# Editing a nanobody against a bacterial sulfur carrier

The target was a bacterial sulfur carrier for the synthesis of hydroxyethylthiazole phosphate.

Target sequence: MRQERDGMQVKLNGKLVKLDAVGTVAELLEQRNLRATLVAVEQNGTIVPRAEFDRRAIRDGDELEIVHFVGGG

Starting nanobody, numbered sequentially: QVQLQESGGGLVQAGGSLRLSCAASGRTSSIDVMGWFRQAPGKEREFVAAVILSKGRTYNADSVKGRFTISRDNAKNTVSLQMNSLKPEDTAVYYCAAYENPYIGDDIIAYWGQGTQVTVSS

Predicted starting complex, target first:
Amino acid sequence: MRQERDGMQVKLNGKLVKLDAVGTVAELLEQRNLRATLVAVEQNGTIVPRAEFDRRAIRDGDELEIVHFVGGG
Amino acid sequence: QVQLQESGGGLVQAGGSLRLSCAASGRTSSIDVMGWFRQAPGKEREFVAAVILSKGRTYNADSVKGRFTISRDNAKNTVSLQMNSLKPEDTAVYYCAAYENPYIGDDIIAYWGQGTQVTVSS
Repeated sequence: MRQERDGMQVKLNGKLVKLDAVGTVAELLEQRNLRATLVAVEQNGTIVPRAEFDRRAIRDGDELEIVHFVGGG
Repeated sequence: QVQLQESGGGLVQAGGSLRLSCAASGRTSSIDVMGWFRQAPGKEREFVAAVILSKGRTYNADSVKGRFTISRDNAKNTVSLQMNSLKPEDTAVYYCAAYENPYIGDDIIAYWGQGTQVTVSS
């Protein structure tokens, strides 16, 4: 069942972004090749614990802030 | 150009505490996030903690959650890391980091300090 994962729009770091084939925070990070240990995620003003990334659903209209802590130069 | 200077490292017994500080100077107006990484001998540099300067919101690595607290000082160009309940595995060189445009995407600019040694003896 994939109906809520197609064609959604979210505000990612203040910009409207269309997400395709993404249902969870973990799936978004994997699609972007980001390590979960190197990002911080807020969803609608609430911190998403890293342990919840794989089950935290992303919904149309969500506000996401994702900060990437780049290691090394 | 941004310069970062760490201080506060040293030798401490397990169970003890240390407070690290990092002062930023130069063109700091574009810095959005400051934080700490560490590197133990033979290991890759790992994330420890960060604070979003505009919001004061903080993030910690799971390995230090509940023991380390990052905060920013009165001058928003300075951050501190309070390290409590230290363990021998916390032994590492601790590096201050500062980021311009740290959001996922391209063109994140990172600045690094020289590092300060923390040694936790058993």

All structures and effects on binding described here came from computation and have not been tested by experiment.

Round 1. The edit was tyrosine 103 to isoleucine, in the binder's CDR3, where the tyrosine lay against target Asn13, Glu65 and Val67. The variant showed poorer predicted binding than the starting design and could not be placed reliably on the target. A short, branched side chain may have covered this partly polar patch less well than the ring.

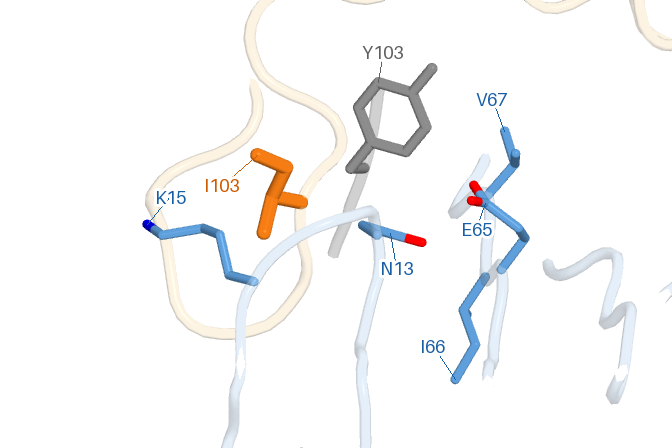
Tyrosine 103 to isoleucine near target Asn13, Lys15, Glu65, Ile66 and Val67, with the old side chain gray, the new one orange and target residues blue. These views use one predicted model apiece and draw its polar contacts as dashes; some don't hold up in repeat predictions, and the text doesn't count them.

Round 2. Three edits came together: lysine 55 to threonine and tyrosine 59 to lysine in CDR2, and tyrosine 103 to arginine. Lys55 had formed a salt bridge with target Glu65. Tyr59 had touched target Ala40, Ile47 and Phe69 and hydrogen-bonded to Glu42, and Tyr103 sat as before. In silico, affinity declined relative to the running best, still the starting design. No dependable binding geometry emerged. Losing the salt bridge or either ring could have been responsible.

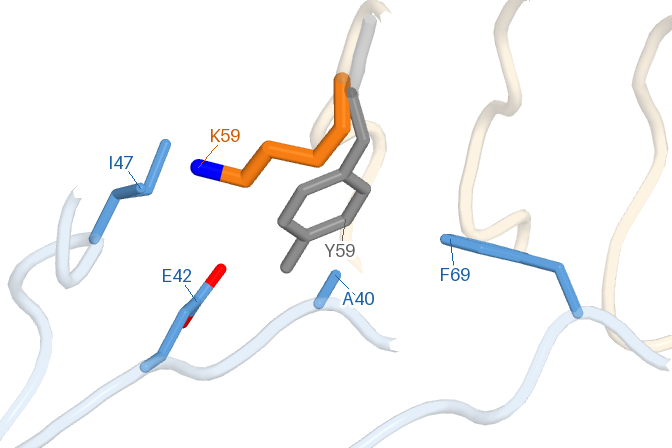
Tyrosine 59 to lysine, overlaid on the earlier design's pose, with target Ala40, Glu42, Ile47 and Phe69.

Round 3. The edit was proline 102 to glutamine, in CDR3. The proline rested on target Val67 and shared a backbone hydrogen bond with His68. With glutamine in the binder, predicted affinity fell, and the docking became uncertain. Proline's ring restricts the backbone, so it may have held the loop in shape for that bond.

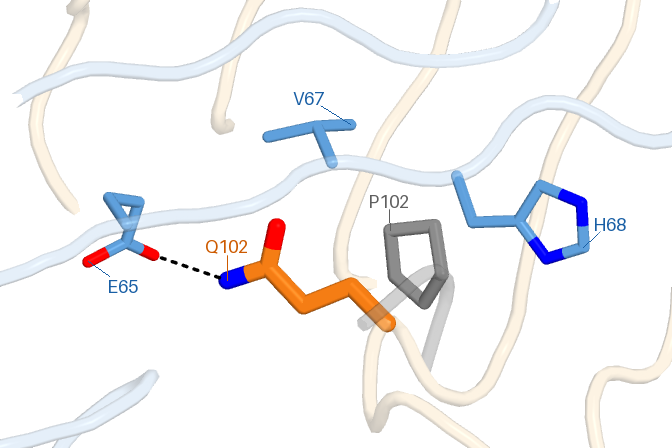
Proline 102 to glutamine, with target Glu65, Val67 and His68.

Round 4. The same contacts with target Val67 and His68 were tested by changing proline 102 to glycine. The modeled variant seemed to bind less strongly than the running best and had no well-defined position. Glycine offers no side chain to meet Val67 and probably loosened the loop.

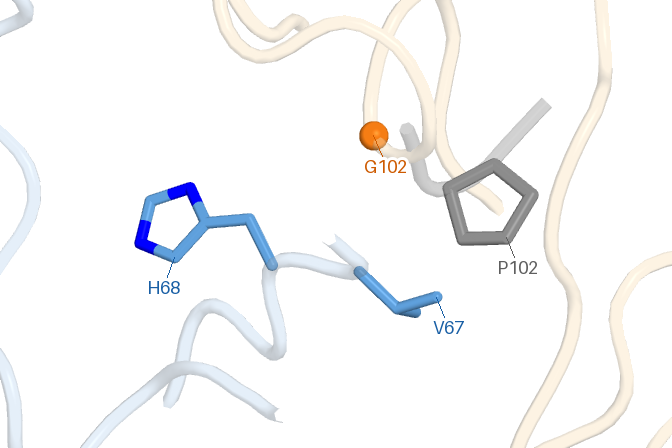
Proline 102 to glycine, with target Val67 and His68.

Round 5. Next came proline 102 to leucine, again beside target Val67 and His68. The edit weakened predicted binding and left the complex unresolved. Since leucine is also nonpolar, proline's value probably lay in its compact shape and backbone restraint.

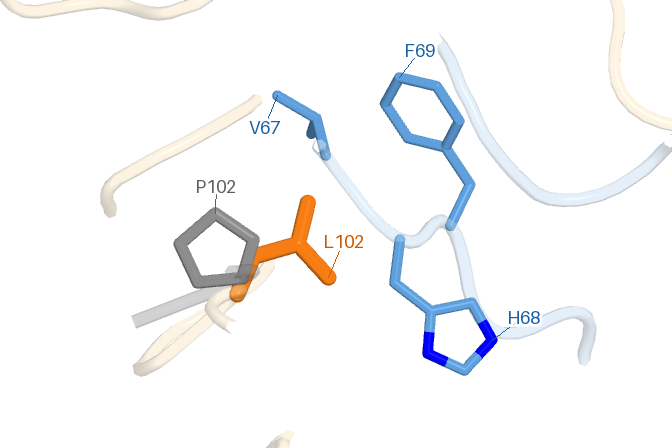
Proline 102 to leucine, with target Val67, His68 and Phe69.

Round 6. The edits were lysine 55 to tyrosine, at the salt bridge with target Glu65, and proline 102 to phenylalanine, next to target Val67 and His68. The variant showed poorer computed binding, with no trustworthy placement. This fitted the other replacements of proline, although the lost charge may also have mattered.

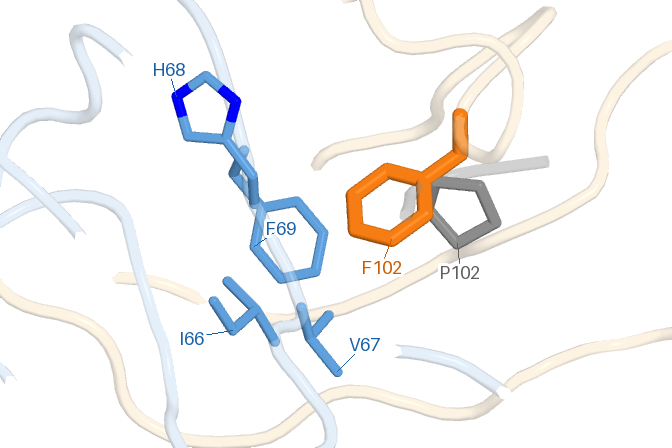
Proline 102 to phenylalanine, with target Ile66, Val67, His68 and Phe69.

Round 7. Valine 33 to methionine, in CDR1, was paired with proline 102 to tyrosine. Val33 had touched target Phe69, and Pro102 had met Val67 and His68. In silico, affinity declined relative to the running best, and the binding mode was unclear. Removing proline could have been enough, so methionine could not be judged separately. The starting design remained the running best.

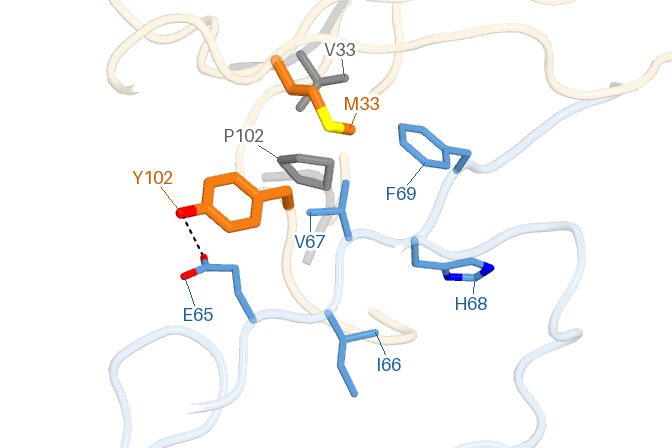
Proline 102 to tyrosine and valine 33 to methionine, with target Glu65, Ile66, Val67, His68 and Phe69.

Round 8. Two edits were made in CDR3: tyrosine 99 to arginine and isoleucine 108 to threonine. Tyr99 had lain against target Phe69 and Val70, hydrogen-bonding to the Val70 backbone, while Ile108 had touched His68 and Val70. With both edits in the binder, predicted affinity rose, and this became the running best. Arg99 met Phe69 and hydrogen-bonded to the His68 backbone. Thr108 touched His68, Val70 and Gly71 and made a backbone hydrogen bond with Gly72.

The binder also shifted on the target. Its framework Phe47 left target Phe69 for Leu38 and Val39 and gained a backbone bond with Thr37. Binder Arg57 lost its packing against target Glu42, and Pro102 moved off Val67. Polar side chains may have suited the exposed backbone of the target's tail, but neither edit could be credited alone.

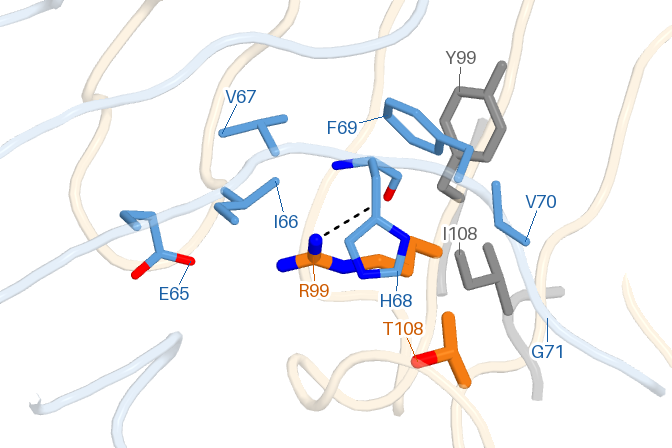
Tyrosine 99 to arginine and isoleucine 108 to threonine, with the target stretch from Glu65 to Gly71.

Round 9. The edits were isoleucine 52 to arginine and lysine 55 to arginine in CDR2, and isoleucine 109 to glutamine in CDR3. Ile52 had touched target Glu65, Lys55 by now had no lasting partner, and Ile109 only grazed Gly72 and Gly73. The modeled variant seemed to bind more strongly than the running best, and all three edits were kept. Arg52 formed a salt bridge with target Glu65 and Arg55 with Glu42, while Gln109 just brushed Gly71 and Gly73. Binder Asp62 lost a hydrogen bond to the target's Arg50 backbone, and Thr108 lost contact with Val70. Pairing positive charges with the glutamates plausibly outweighed those losses, though no edit was isolated.

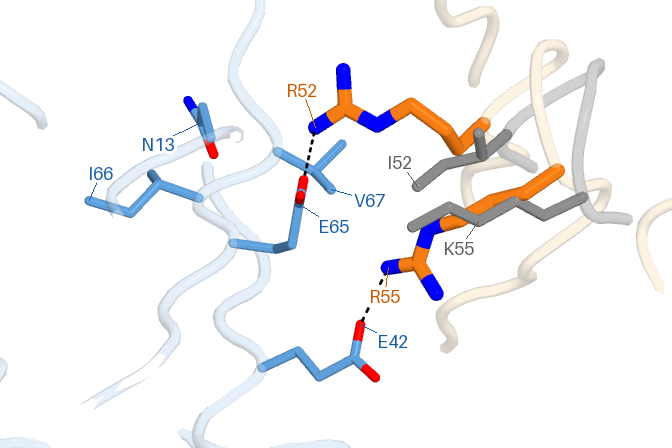
Isoleucine 52 to arginine and lysine 55 to arginine, with target Asn13, Glu42, Glu65, Ile66 and Val67.

Round 10. Tyrosine 59 to lysine was combined with alanine 110 to threonine, in CDR3. Tyr59 had contacted target Ala40, Glu42, Ile47 and Val67 and hydrogen-bonded to Glu42, while Ala110 had touched Phe69 and Val70. The edits greatly weakened predicted binding, and no credible arrangement was found. Lysine probably could not replace the ring on this largely nonpolar patch, despite the nearby glutamate. Threonine may also have crowded the target's tail.

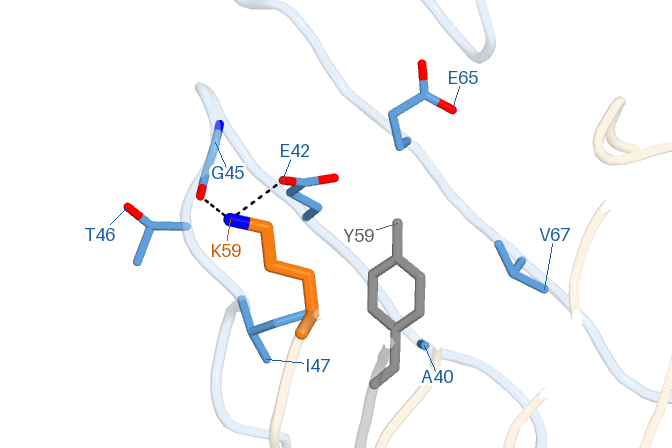
Tyrosine 59 to lysine, with target Ala40, Glu42, Gly45, Thr46, Ile47, Glu65 and Val67.

Round 11. At the base of CDR3, the edits were alanine 97 to proline and alanine 98 to arginine. Ala97 had rested against target Phe69, which Ala98 only skimmed. The variant showed far poorer predicted binding and no settled orientation. Proline may have distorted the strand entering the loop, or arginine may have been too bulky near Phe69.

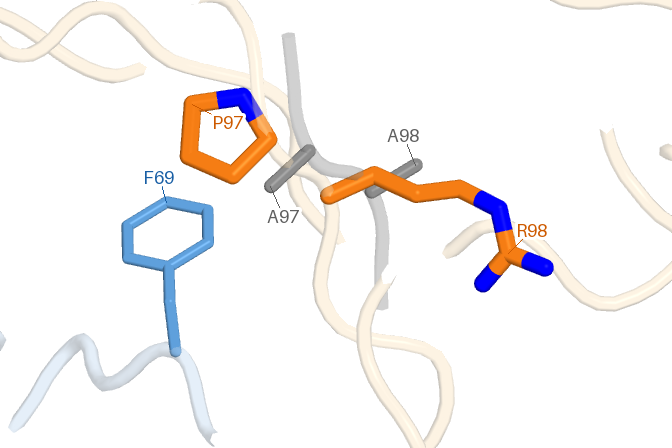
Alanine 97 to proline and alanine 98 to arginine, with target Phe69.

Round 12. The edit was arginine 99 to leucine. In the running best, Arg99 lay along target His68 and Phe69 and hydrogen-bonded to His68 and the Val70 backbone. In silico, affinity declined steeply, and the complex could not be modeled with confidence. Both arginine and the original tyrosine could reach the target's backbone with a hydrogen-bond donor, which leucine's side chain lacks. That difference was the likely cause.

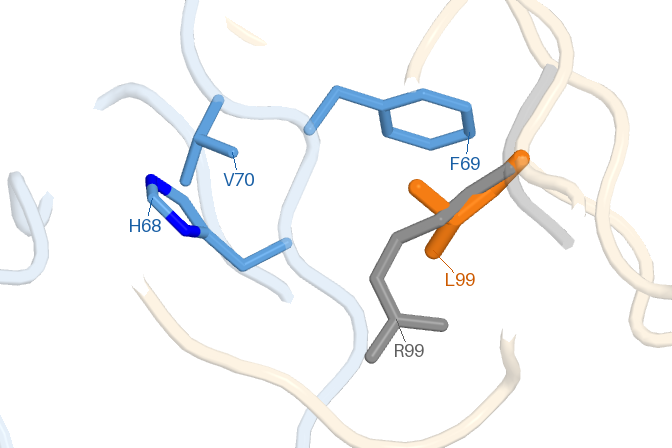
Arginine 99 to leucine, with target His68, Phe69 and Val70.

Round 13. The edit was valine 33 to threonine, where the binder's CDR1 touched target Phe69. With threonine in place, predicted affinity rose, and the edit was carried forward. Thr33, similar in shape to valine, kept the Phe69 contact, and binder Asp62 regained its hydrogen bond to the target's Arg50 backbone. A small adjustment in fit may have helped, but the contacts did not show what the hydroxyl contributed.

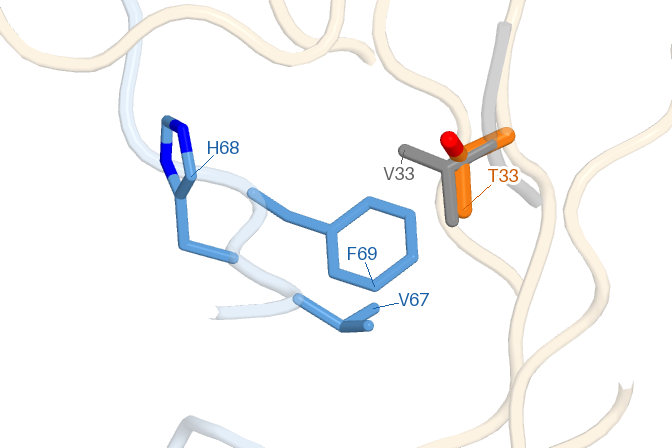
Valine 33 to threonine, with target Val67, His68 and Phe69.

Round 14. The edit was aspartate 107 to lysine, at a CDR3 position with no persistent target contact. The modeled variant seemed to bind less strongly than the running best and was dropped. Lysine found no stable partner either, so direct contacts did not explain the result. Reversing the charge might have altered the loop's shape or electrostatics.

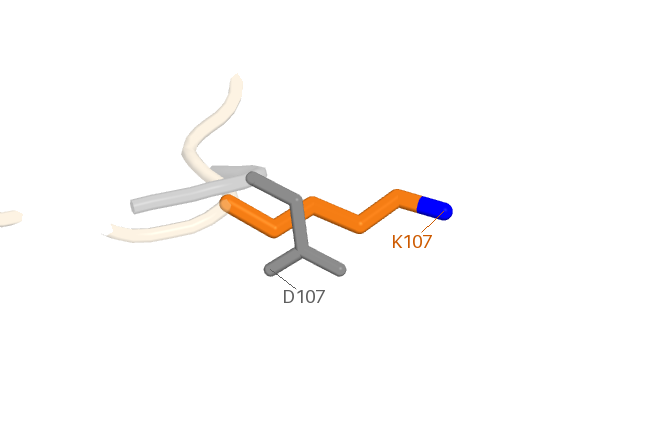
Aspartate 107 to lysine, with no target residue close enough to draw.

Round 15. The edit was alanine 50 to glycine, in CDR2, where the methyl group had touched target Phe69. It improved predicted binding and joined the running best. Gly50 had no consistent contact of its own, but binder Phe47 and Arg52 both now reached target Val67. Removing the methyl probably let these neighbors settle closer.

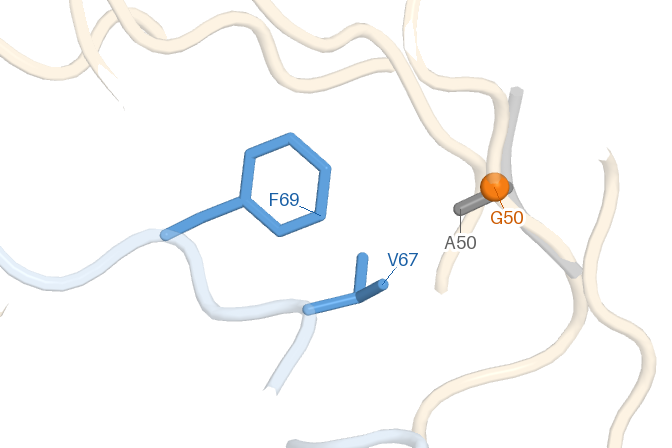
Alanine 50 to glycine, with target Val67 and Phe69.

Round 16. The edit was alanine 110 to proline, at a binder position that by then touched target Gly71. It gave poorer computed binding and was not kept. Pro110 met target Phe69 instead. The backbone bond to target Gly72 passed from binder Thr108 to Asp106, and Arg52 lost contact with Val67. Proline apparently changed how CDR3 lined up with the target's tail.

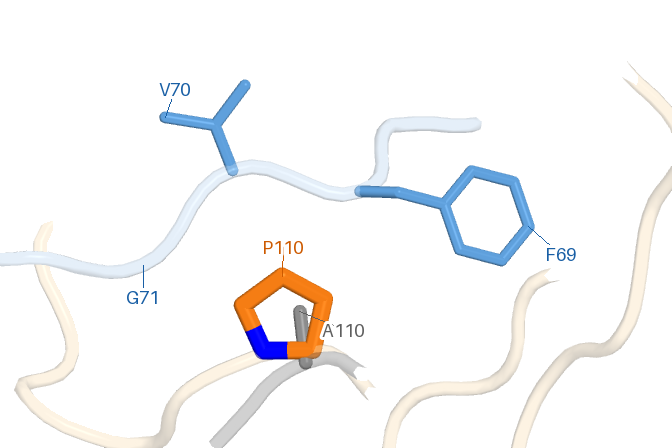
Alanine 110 to proline, with target Phe69, Val70 and Gly71.

Round 17. The edit was tyrosine 59 to phenylalanine. The binder's tyrosine lay against target Ala40, Glu42, Ile47 and Val67 and hydrogen-bonded to Glu42. In silico, affinity fell far below the running best. Phe59 touched the same residues, plus Glu65, but lacked the hydrogen bond, and binder Arg52 came away from Val67. Since only a hydroxyl was removed, its bond to Glu42 was probably central to the fit.

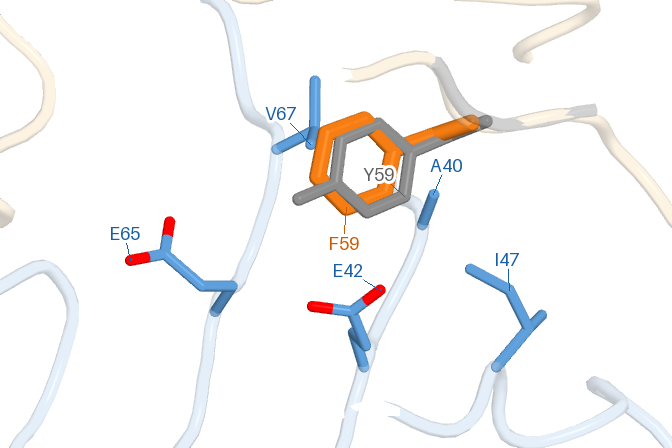
Tyrosine 59 to phenylalanine, with target Ala40, Glu42, Ile47, Glu65 and Val67.

The best design overall came from round 15 and carried Thr33, Gly50, Arg52, Arg55, Arg99, Thr108 and Gln109. Its predicted binding was far better than the starting design's, and its interface was modeled with confidence.

Final sequence: QVQLQESGGGLVQAGGSLRLSCAASGRTSSIDTMGWFRQAPGKEREFVAGVRLSRGRTYNADSVKGRFTISRDNAKNTVSLQMNSLKPEDTAVYYCAARENPYIGDDTQAYWGQGTQVTVSS

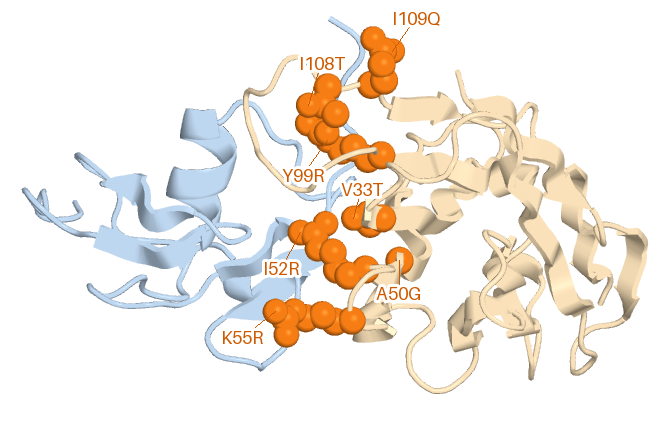
The final complex, with the target pale blue, the binder pale orange and the side chains that differ from the start as orange spheres.

The predictions favored a binder that surrounded target Phe69 and hydrogen-bonded to the backbone from His68 to Gly72. Small Thr33 and Ala97 met that ring along with framework Phe37, while Arg99 supplied a long donor that reached the Val70 backbone. Pro102 appeared to shape CDR3, and Thr108 bonded through its backbone to target Gly72. In the final model, binder Tyr103 lay against target Lys15, and nonpolar Ile104 nestled among Leu12, Arg32, Leu34, Ile66 and His68.

On the adjoining surface, the predictions favored positive charge facing the target's glutamates and aromatic rings over its nonpolar residues. Binder Arg52 paired with Glu65, and Arg57, rather than Arg55, held the final salt bridge to Glu42. Position 59 called for tyrosine, with its ring on Ala40, Ile47 and Val67 and its hydroxyl on Glu42. Framework Phe47 covered target Leu38 through Ala40 and Val67, apparently helped by glycine at binder position 50.

The predictions argued against replacing binder Pro102 or Tyr59, and against leucine at 99, isoleucine at 103, lysine at 107, proline at 110, or proline and arginine together at 97 and 98.